# Designing an antibody Fv against a PRC-barrel protein

The target is a PRC-barrel domain-containing protein, or possibly one domain of it: MKLLESDLRGKTVMSEEGLYLGILRNSLVDGRTGQLLSILVEPSEDIDPRLYHLDEVGHLVFPFEAIRSVKDVIIVGG

The starting binder is an antibody Fv: VH: QVQLLESGAVLARPGTSVKISCKASGFDIVTHTIHWVKQRPGQGLEWIGGNLQLLGKYMYDPKFQGRVTITADTSTSTVFMELSSLRSEDTAVYYCARSLYRSLAYWGQGTLVTVSS VL: DIQMTQSPSSLSASVGDRVTITCKASQDIDEWLSWYQQKPEKAPKSLIYYATSLADGVPSRFSGSGSGTDYTLTISSLQPEDFATYYCLQKDSYPATFGGGTKVEIK

This is the structural model for those sequences.
């Protein structure tokens, strides 16, 4: 999957079940290879963040492998 | 740039209604939660309610006893708060604010509502 | 509803002093606590979100700490422009609730 970082930032992120997870704010890349490691999502106010992996600044963290599709909306799976 | 521009000050009589607008620019009001906050003169901040238009979800503090109605017009990027059955204790500044990481990062300038007999 | 007990309600301090303000939540709010500064006749300004993260443009003398039910805003070296009222807000659960505020006066 070939993705431009500018194409990802600001996109709505949903689960495969249709749950609104939040807004993509940033991503983590491998400093050596440039490979996308994770997406960092500002949590929606409609979810319980305790059910997800959070970083120290309040992002939901999803590994790149969890991304199922990237269109108008980003779909992540478990 | 994120901006929230509220409608002008209102002088109202007890028992009537007021509808305040909050025009947003620099972000999508469908995917971002907008909240409303009350501040009586010389008093602290009090959360009123908010909306997440994407899900059709509206949240209200029960203390307002159903007197508050929040609506949105996505074509004009505007959120509204209507407060009915006005009382003297409703004299306050009303702020709209946009959420960021469950905080209120961007604030409107405030709308003064004065309720006088 | 979650009660937020903010203390002190007011304080006086000198320029250069270290100032601490606390908020105690009636239950664990999982760091979904934010801090605001409000000057007279102005809208509140965001200082800290997610307990410890500094909002854009906020001077580094401001910091937040805490977890669970106990949270602290610290101003490491008070400046004249820091005269204001400070509020905490929890948004872990609805209704969202503010602390009662702390008025900081410069001697």
């Amino acid at each position: 999957m070939k993705l431009l970082e500018s194409d990802l930032r600001g996109k709505t992120v949903m689960s495969e079940e249709g749950l609104y997870l939040g807004i993509l704010r940033n991503s983590l890349v491998d400093g050596r290879t440039g490979q996308l490691l994770s997406i960092l999502v500002e949590p929606s106010e409609d979810i319980d963040p305790r059910l997800y992996h959070l970083d120290e600044v309040g992002h939901l963290v999803f590994p790149f492998e969890a991304i199922r599709s990237v269109k108008d909306v980003i779909i992540v799976g478990g | 740039q994120v901006q929230l521009l509220e409608s002008g000050a209102v002088l109202a009589r007890p028992g009537t209604s007021v509808k305040i607008s909050c025009k947003a620019s620099g972000f999508d009001i469908v995917t971002h939660t907008i909240h409303w906050v009350k501040q009586r003169p010389g008093q602290g901040l009090e959360w009123i309610g908010g909306n997440l238009q994407l899900l059709g979800k509206y949240m209200y503090d029960p203390k307002f006893q159903g007197r508050v109605t929040i609506t949105a017009d996505t074509s004009t990027s505007t959120v509204f708060m209507e407060l009915s059955s006005l009382r003297s204790e409703d004299t306050a500044v009303y702020y709209c604010a946009r959420s960021l990481y469950r905080s209120l990062a961007y604030w409107g300038q405030g709308t003064l509502v004065t309720v006088s007999s | 509803d979650i009660q937020m007990t903010q203390s002190p309600s007011s304080l006086s301090a000198s320029v250069g002093d270290r100032v601490t303000i606390t908020c105690k939540a009636s239950q664990d709010i999982d760091e979904w606590l934010s801090w605001y500064q409000q000057k007279p006749e102005k809208a509140p300004k965001s200082l800290i979100y997610y307990a410890t993260s500094l909002a854009d443009g906020v001077p580094s003398r401001f910091s937040g700490s805490g977890s669970g039910t106990d949270y602290t805003l610290t101003i490491s070296s008070l400046q004249p422009e820091d005269f204001a009222t400070y509020y905490c807000l929890q948004k872990d659960s609805y209704p969202a609730t503010f602390g009662g505020g702390t008025k900081v006066e410069i001697k």

The site includes the target's Tyr20 and Arg25, an acidic stretch from Glu42 to Asp46, a short helix bearing Pro49 and Arg50, and a loop from Leu54 to His59. Heavy and light residues belong to the binder, and numbering is sequential along each chain.

The complexes are computer models, and every outcome is a prediction drawn from them rather than a measurement. Each mutant is compared with the parent, the best design so far.

## CDR-H3 and its surroundings

What does heavy Y101F do? Tyr101 packs against target Glu42, Pro43, Gly58 and His59, and hydrogen-bonds to His59 and, through a backbone interaction, Glu42.

Result: Predicted affinity falls sharply, and the mutant has no reliable placement on the target. Only a hydroxyl is removed, which suggests that its hydrogen bonding helps seat the loop.

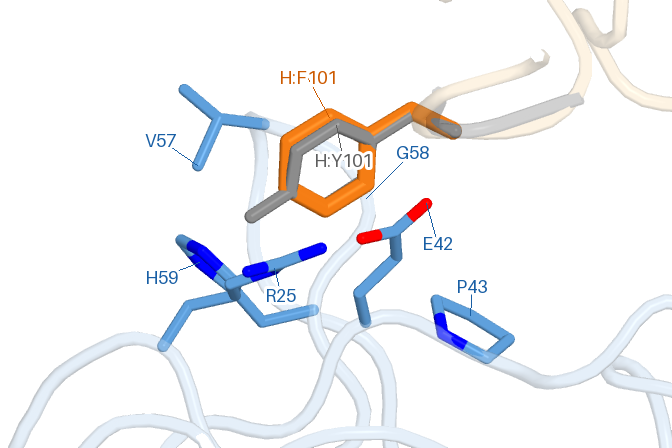
Heavy Y101F, overlaid on the parent's pose near target Glu42, Pro43 and His59, with the old side chain gray, the new one orange and the target blue. The close-ups each come from a single predicted structure, whose polar contacts are dashed; some don't hold up in repeat predictions, and the text doesn't count them.

How does heavy R98N + light Y49Q fare? Arg98 lies near the like-charged target Arg25, while framework Tyr49 grazes target Val57.

Result: Predicted binding is about the same, and the parent stays. Neither new residue holds a steady contact, though heavy Thr31 now packs on target Ile23 and heavy Leu100 on Glu42. Removing the apparent repulsion brings no net gain in this pairing.

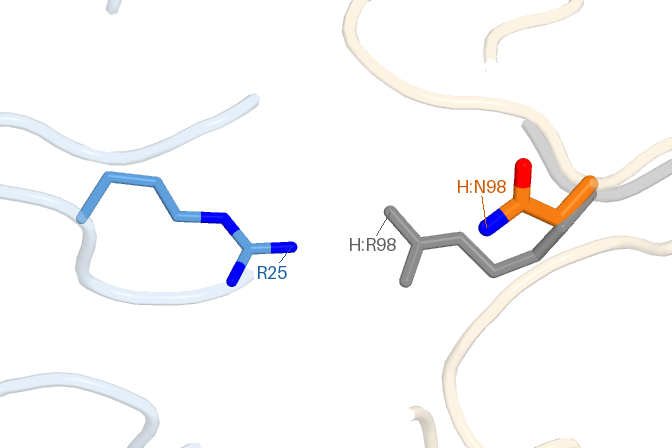
Heavy R98N beside target Arg25.

## Target Tyr20 and Arg50

What follows from heavy L52S + light D92P? Leu52 rests on target Tyr20, and Asp92 forms a salt bridge with target Arg50.

Result: The calculation strongly disfavors the pair and settles on no clear binding mode. Serine offers little surface to an aromatic ring, while proline removes a charge and constrains CDR-L3. Either could be responsible.

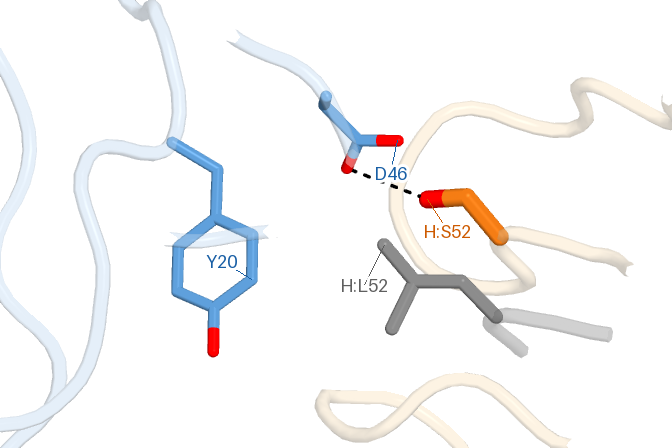
Heavy L52S near target Tyr20 and Asp46.

What happens with light D30I? Asp30, in CDR-L1, both packs against target Arg50 and forms a salt bridge with it.

Result: This mutant is a better predicted binder and becomes the parent. Ile30 gives up the salt bridge but keeps the packing. Arginine's hydrocarbon stem can suit a nonpolar neighbour, and with light Asp92 still pairing with the charge, another aspartate may not repay the cost of shedding its water.

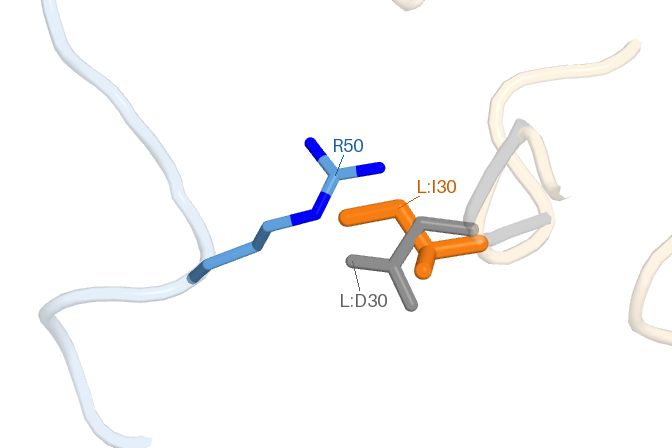
Light D30I beside target Arg50.

Where does heavy T31S + light K91W lead? Thr31 makes a backbone hydrogen bond to target Tyr20, and Lys91 a salt bridge to target Glu45.

Result: The modelled interaction gets much weaker, with no dependable pose. Trading a charge partner for a bulky ring seems the likelier cause, but the milder serine edit is not tested alone.

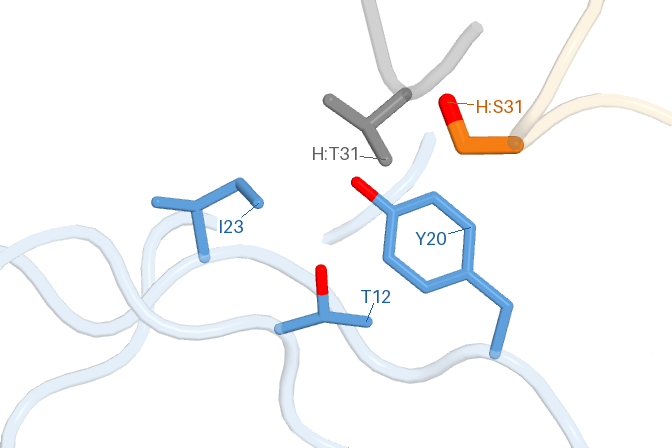
Heavy T31S near target Thr12, Tyr20 and Ile23.

What about heavy T31P + heavy L100F? Thr31 has its backbone bond to target Tyr20, while Leu100 only brushes target Arg25 and Glu42.

Result: Predicted affinity rises, and both edits join light Ile30 in the new parent. Pro31 keeps the Tyr20 bond and packs on target Ile23. Phe100 remains at the fringe, and heavy Ser99 loses its hydrogen bond to target Glu45. Proline may add a snug nonpolar fit and stiffen CDR-H1, but the credit belongs to the pair.

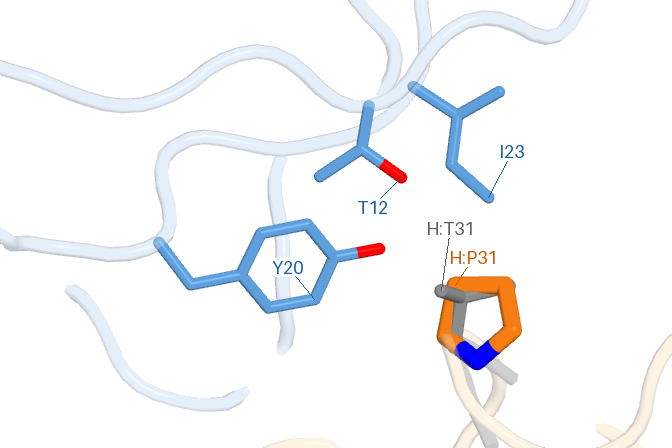
Heavy T31P near target Thr12, Tyr20 and Ile23.

## The light-chain aromatics

How does the complex respond to heavy F100R + light Y50L? Phe100 skims target Arg25 and Glu42, and Tyr50 lies across target Glu56, Val57 and Gly58.

Result: The edits are predicted to impair binding severely. The pose shifts, putting Leu50 against target Pro49 and Arg50, while Arg100 only grazes Glu45 and Val57. Heavy Arg98 gains a salt bridge to target Glu42, but heavy Leu55 and Lys57 let go of Asp46. The tyrosine may help hold the binder in register, though the arginine could also drive the shift.

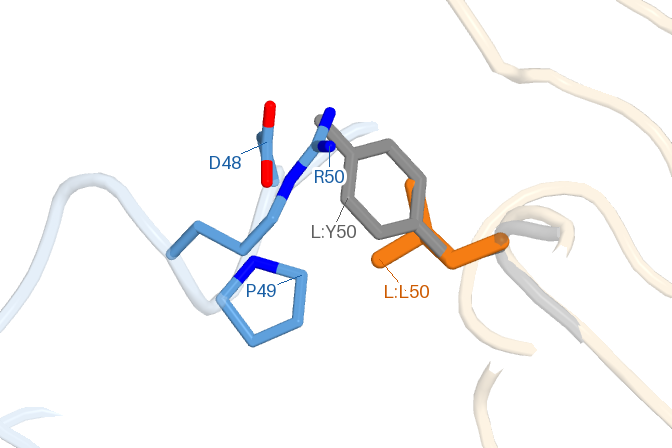
Light Y50L near target Asp48, Pro49 and Arg50, with the parent overlaid on the new pose.

What is the effect of light W32L? Trp32 packs against target Pro43, Pro49, Leu54 and Gly58.

Result: The mutant is a far poorer predicted binder. Leu32 retains just a glancing contact with Pro49. Being hydrophobic is apparently not enough here, where the broad indole ring spans separate stretches of the target.

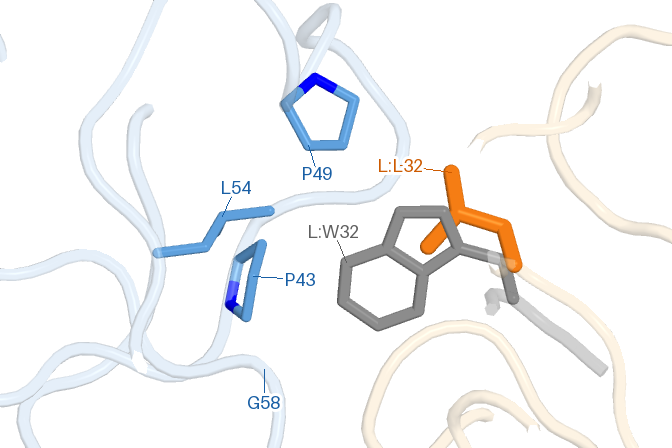
Light W32L among target Pro43, Pro49, Leu54 and Gly58.

## CDR-H1 and CDR-H2

What comes of heavy H35N + heavy L52R? His35 hydrogen-bonds to target Glu45, and Leu52 packs on target Tyr20.

Result: Predicted affinity hardly moves, so the parent is kept. Arg52 still packs on Tyr20 and adds a salt bridge to target Asp46, while heavy Ser99 regains Glu45. However, Asn35 has no lasting contact, and heavy Leu55 leaves Tyr20 and Asp46. Gains and losses may cancel.

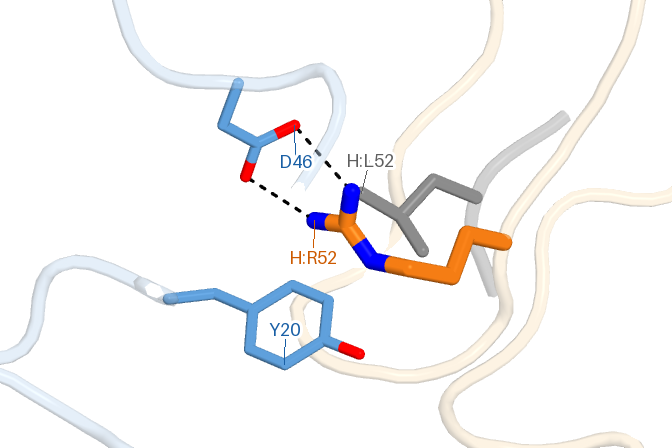
Heavy L52R near target Tyr20 and Asp46.

How does heavy L52M + light I30V compare? Leu52 sits against target Tyr20, and Ile30 against target Arg50.

Result: The modelled interaction gets weaker. Met52 touches target Glu45 and Asp46 as well as Tyr20, Val30 still packs on Arg50, and heavy Ser99 bonds to Glu45. These contacts do not explain the decline, though methionine's flexibility or valine's smaller surface might.

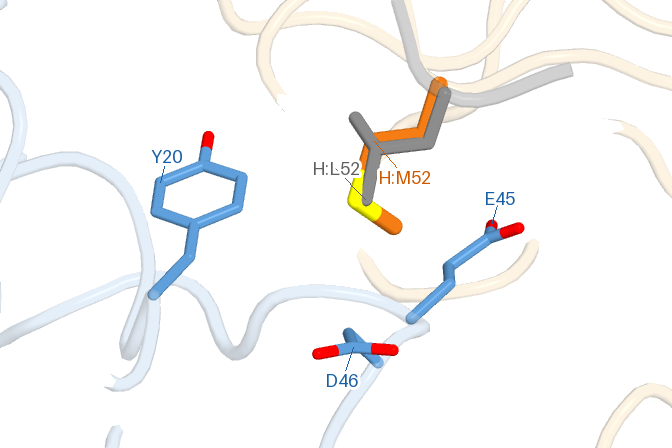
Heavy L52M near target Tyr20, Glu45 and Asp46.

And heavy L52M + heavy F100Q? Leu52 again starts on target Tyr20, with Phe100 at the edge of target Arg25 and Glu42.

Result: Predicted affinity drops steeply. Met52 and heavy Ser99 behave as in the previous mutant, and Gln100 remains marginal, but heavy Tyr101 loses its packing on target Pro43 and Gly58. Position 100 may therefore matter by supporting its neighbour, although the glutamine's effect is not isolated.

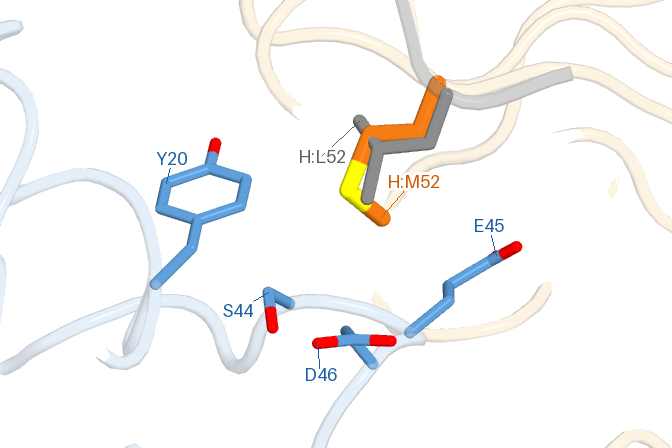
Heavy L52M near target Tyr20, Ser44, Glu45 and Asp46.

What does heavy P31W bring? Pro31 packs on target Ile23 and has the backbone bond to target Tyr20.

Result: This edit is heavily disfavored by the calculation. Trp31 keeps the Tyr20 bond but packs on target Thr12 instead of Ile23. The large ring probably fits this spot poorly, and any loop rigidity supplied by proline is gone.

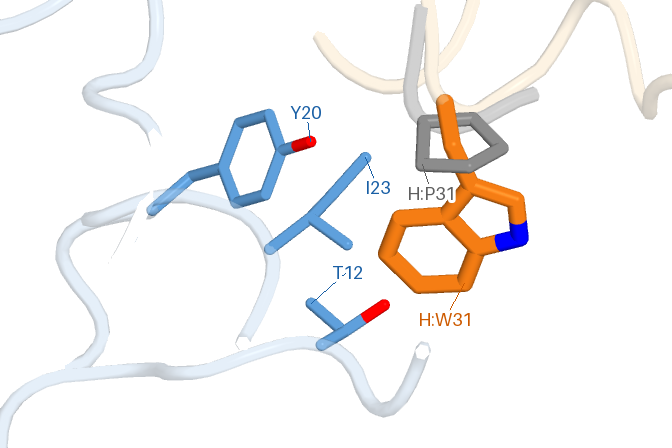
Heavy P31W near target Thr12, Tyr20 and Ile23.

## Target Glu45 and the Leu54–His59 loop

What happens under heavy Y101L + light Y50D? Tyr101 links target Glu42 and Pro43 with Gly58 and His59, while Tyr50 covers target Glu56 through Gly58.

Result: The mutant is a much poorer predicted binder, and the model cannot place it with confidence. Both rings are lost, and the aspartate would bring negative charge near Glu56. Their separate costs are unknown.

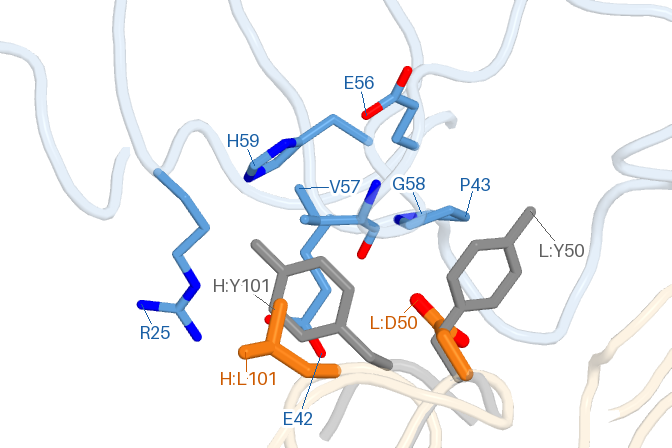
Heavy Y101L + light Y50D, overlaid on the parent's pose near target Glu42, Pro43 and Glu56 through His59.

How about light Y94H? Tyr94, in CDR-L3, hydrogen-bonds to target Glu45.

Result: The modelled interaction is essentially unchanged, and the edit is not kept. His94 makes no persistent contact. The lost bond seems dispensable, perhaps because heavy His35 and light Lys91 also serve Glu45.

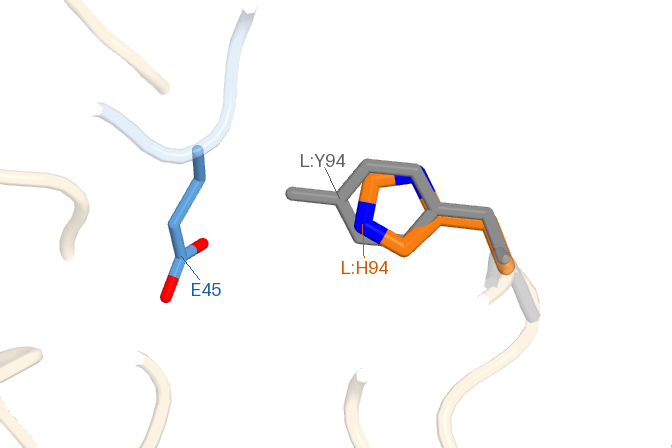
Light Y94H near target Glu45.

Where does heavy L55P + heavy Y101L leave the design? Leu55 packs on target Tyr20 and Asp46, and Tyr101 on target Glu42, Pro43, Gly58 and His59.

Result: The pair is predicted to impair binding greatly. Leu101 keeps the Glu42 backbone bond and packs on Glu42 and His59, but loses Pro43, Gly58 and the His59 hydrogen bond. Pro55 has no stable contact. Heavy Gln53 takes over Tyr20 from heavy Pro31 and Leu52, and heavy Ser99 engages Glu45 as heavy Thr33 leaves it. Both edited loops appear disturbed, so either edit may contribute.

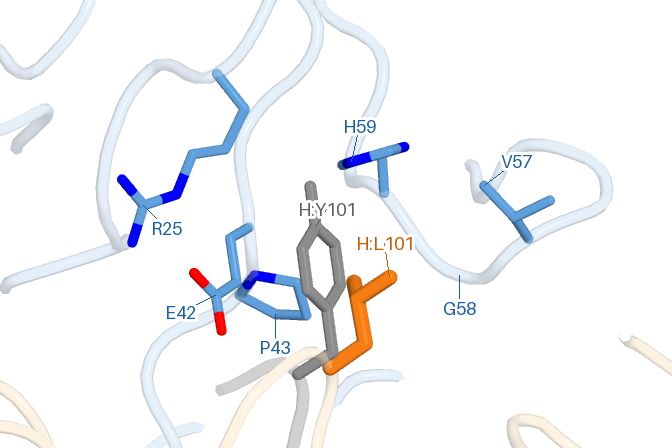
Heavy Y101L near target Glu42, Pro43, Gly58 and His59.

What does light S53D do? Ser53, in CDR-L2, makes only faint contact with target Val57.

Result: Predicted affinity holds roughly level, and the parent stands. Asp53 packs on Val57, but a carboxylate probably gains little from a nonpolar partner.

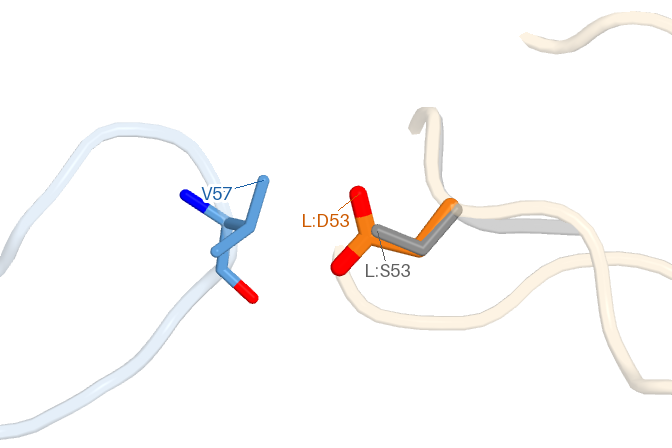
Light S53D beside target Val57.

## The interface as a whole

The best design carries light D30I + heavy T31P + heavy L100F. It is a far better predicted binder than the start, with moderate confidence in its modelled interface.

Its sequences are: VH: QVQLLESGAVLARPGTSVKISCKASGFDIVPHTIHWVKQRPGQGLEWIGGNLQLLGKYMYDPKFQGRVTITADTSTSTVFMELSSLRSEDTAVYYCARSFYRSLAYWGQGTLVTVSS VL: DIQMTQSPSSLSASVGDRVTITCKASQDIIEWLSWYQQKPEKAPKSLIYYATSLADGVPSRFSGSGSGTDYTLTISSLQPEDFATYYCLQKDSYPATFGGGTKVEIK

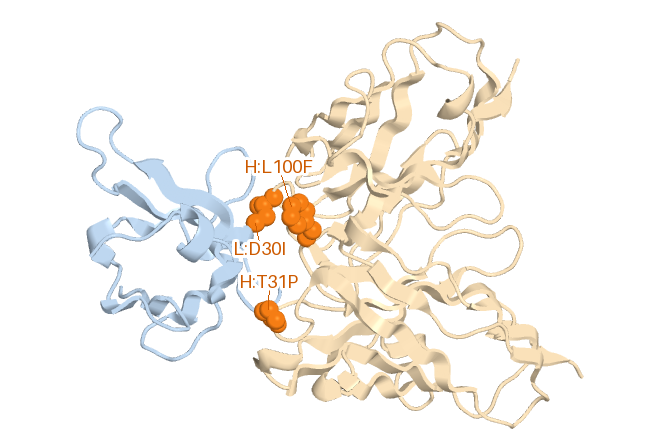
The final complex, with the target pale blue, the binder pale orange and the side chains that differ from the start as orange spheres.

What does this target want from a binder? The predictions most clearly favor a hydroxyl-bearing ring, heavy Tyr101, at target Glu42 and His59, and a broad aromatic, light Trp32, across target Pro43, Pro49 and Leu54. They also favor nonpolar light Ile30 against target Arg50 and, as a pair, compact heavy Pro31 on target Ile23 with aromatic heavy Phe100.

Evidence from paired edits suggests keeping light Tyr50 on the target's Glu56–Gly58 stretch, heavy Leu52 and Leu55 on Tyr20, and the salt bridges from light Lys91 to Glu45 and light Asp92 to Arg50. Heavy Arg102 bonds to the target backbone at Ser44 and Ile47, and heavy Lys57 pairs with Asp46, but neither is tested. Light positions 53 and 94 tolerate the edits tried.

The calculations argue against shrinking the contacting aromatics, removing the hydroxyl of heavy Tyr101, or placing tryptophan at heavy position 31. An added contact alone does not guarantee stronger predicted binding.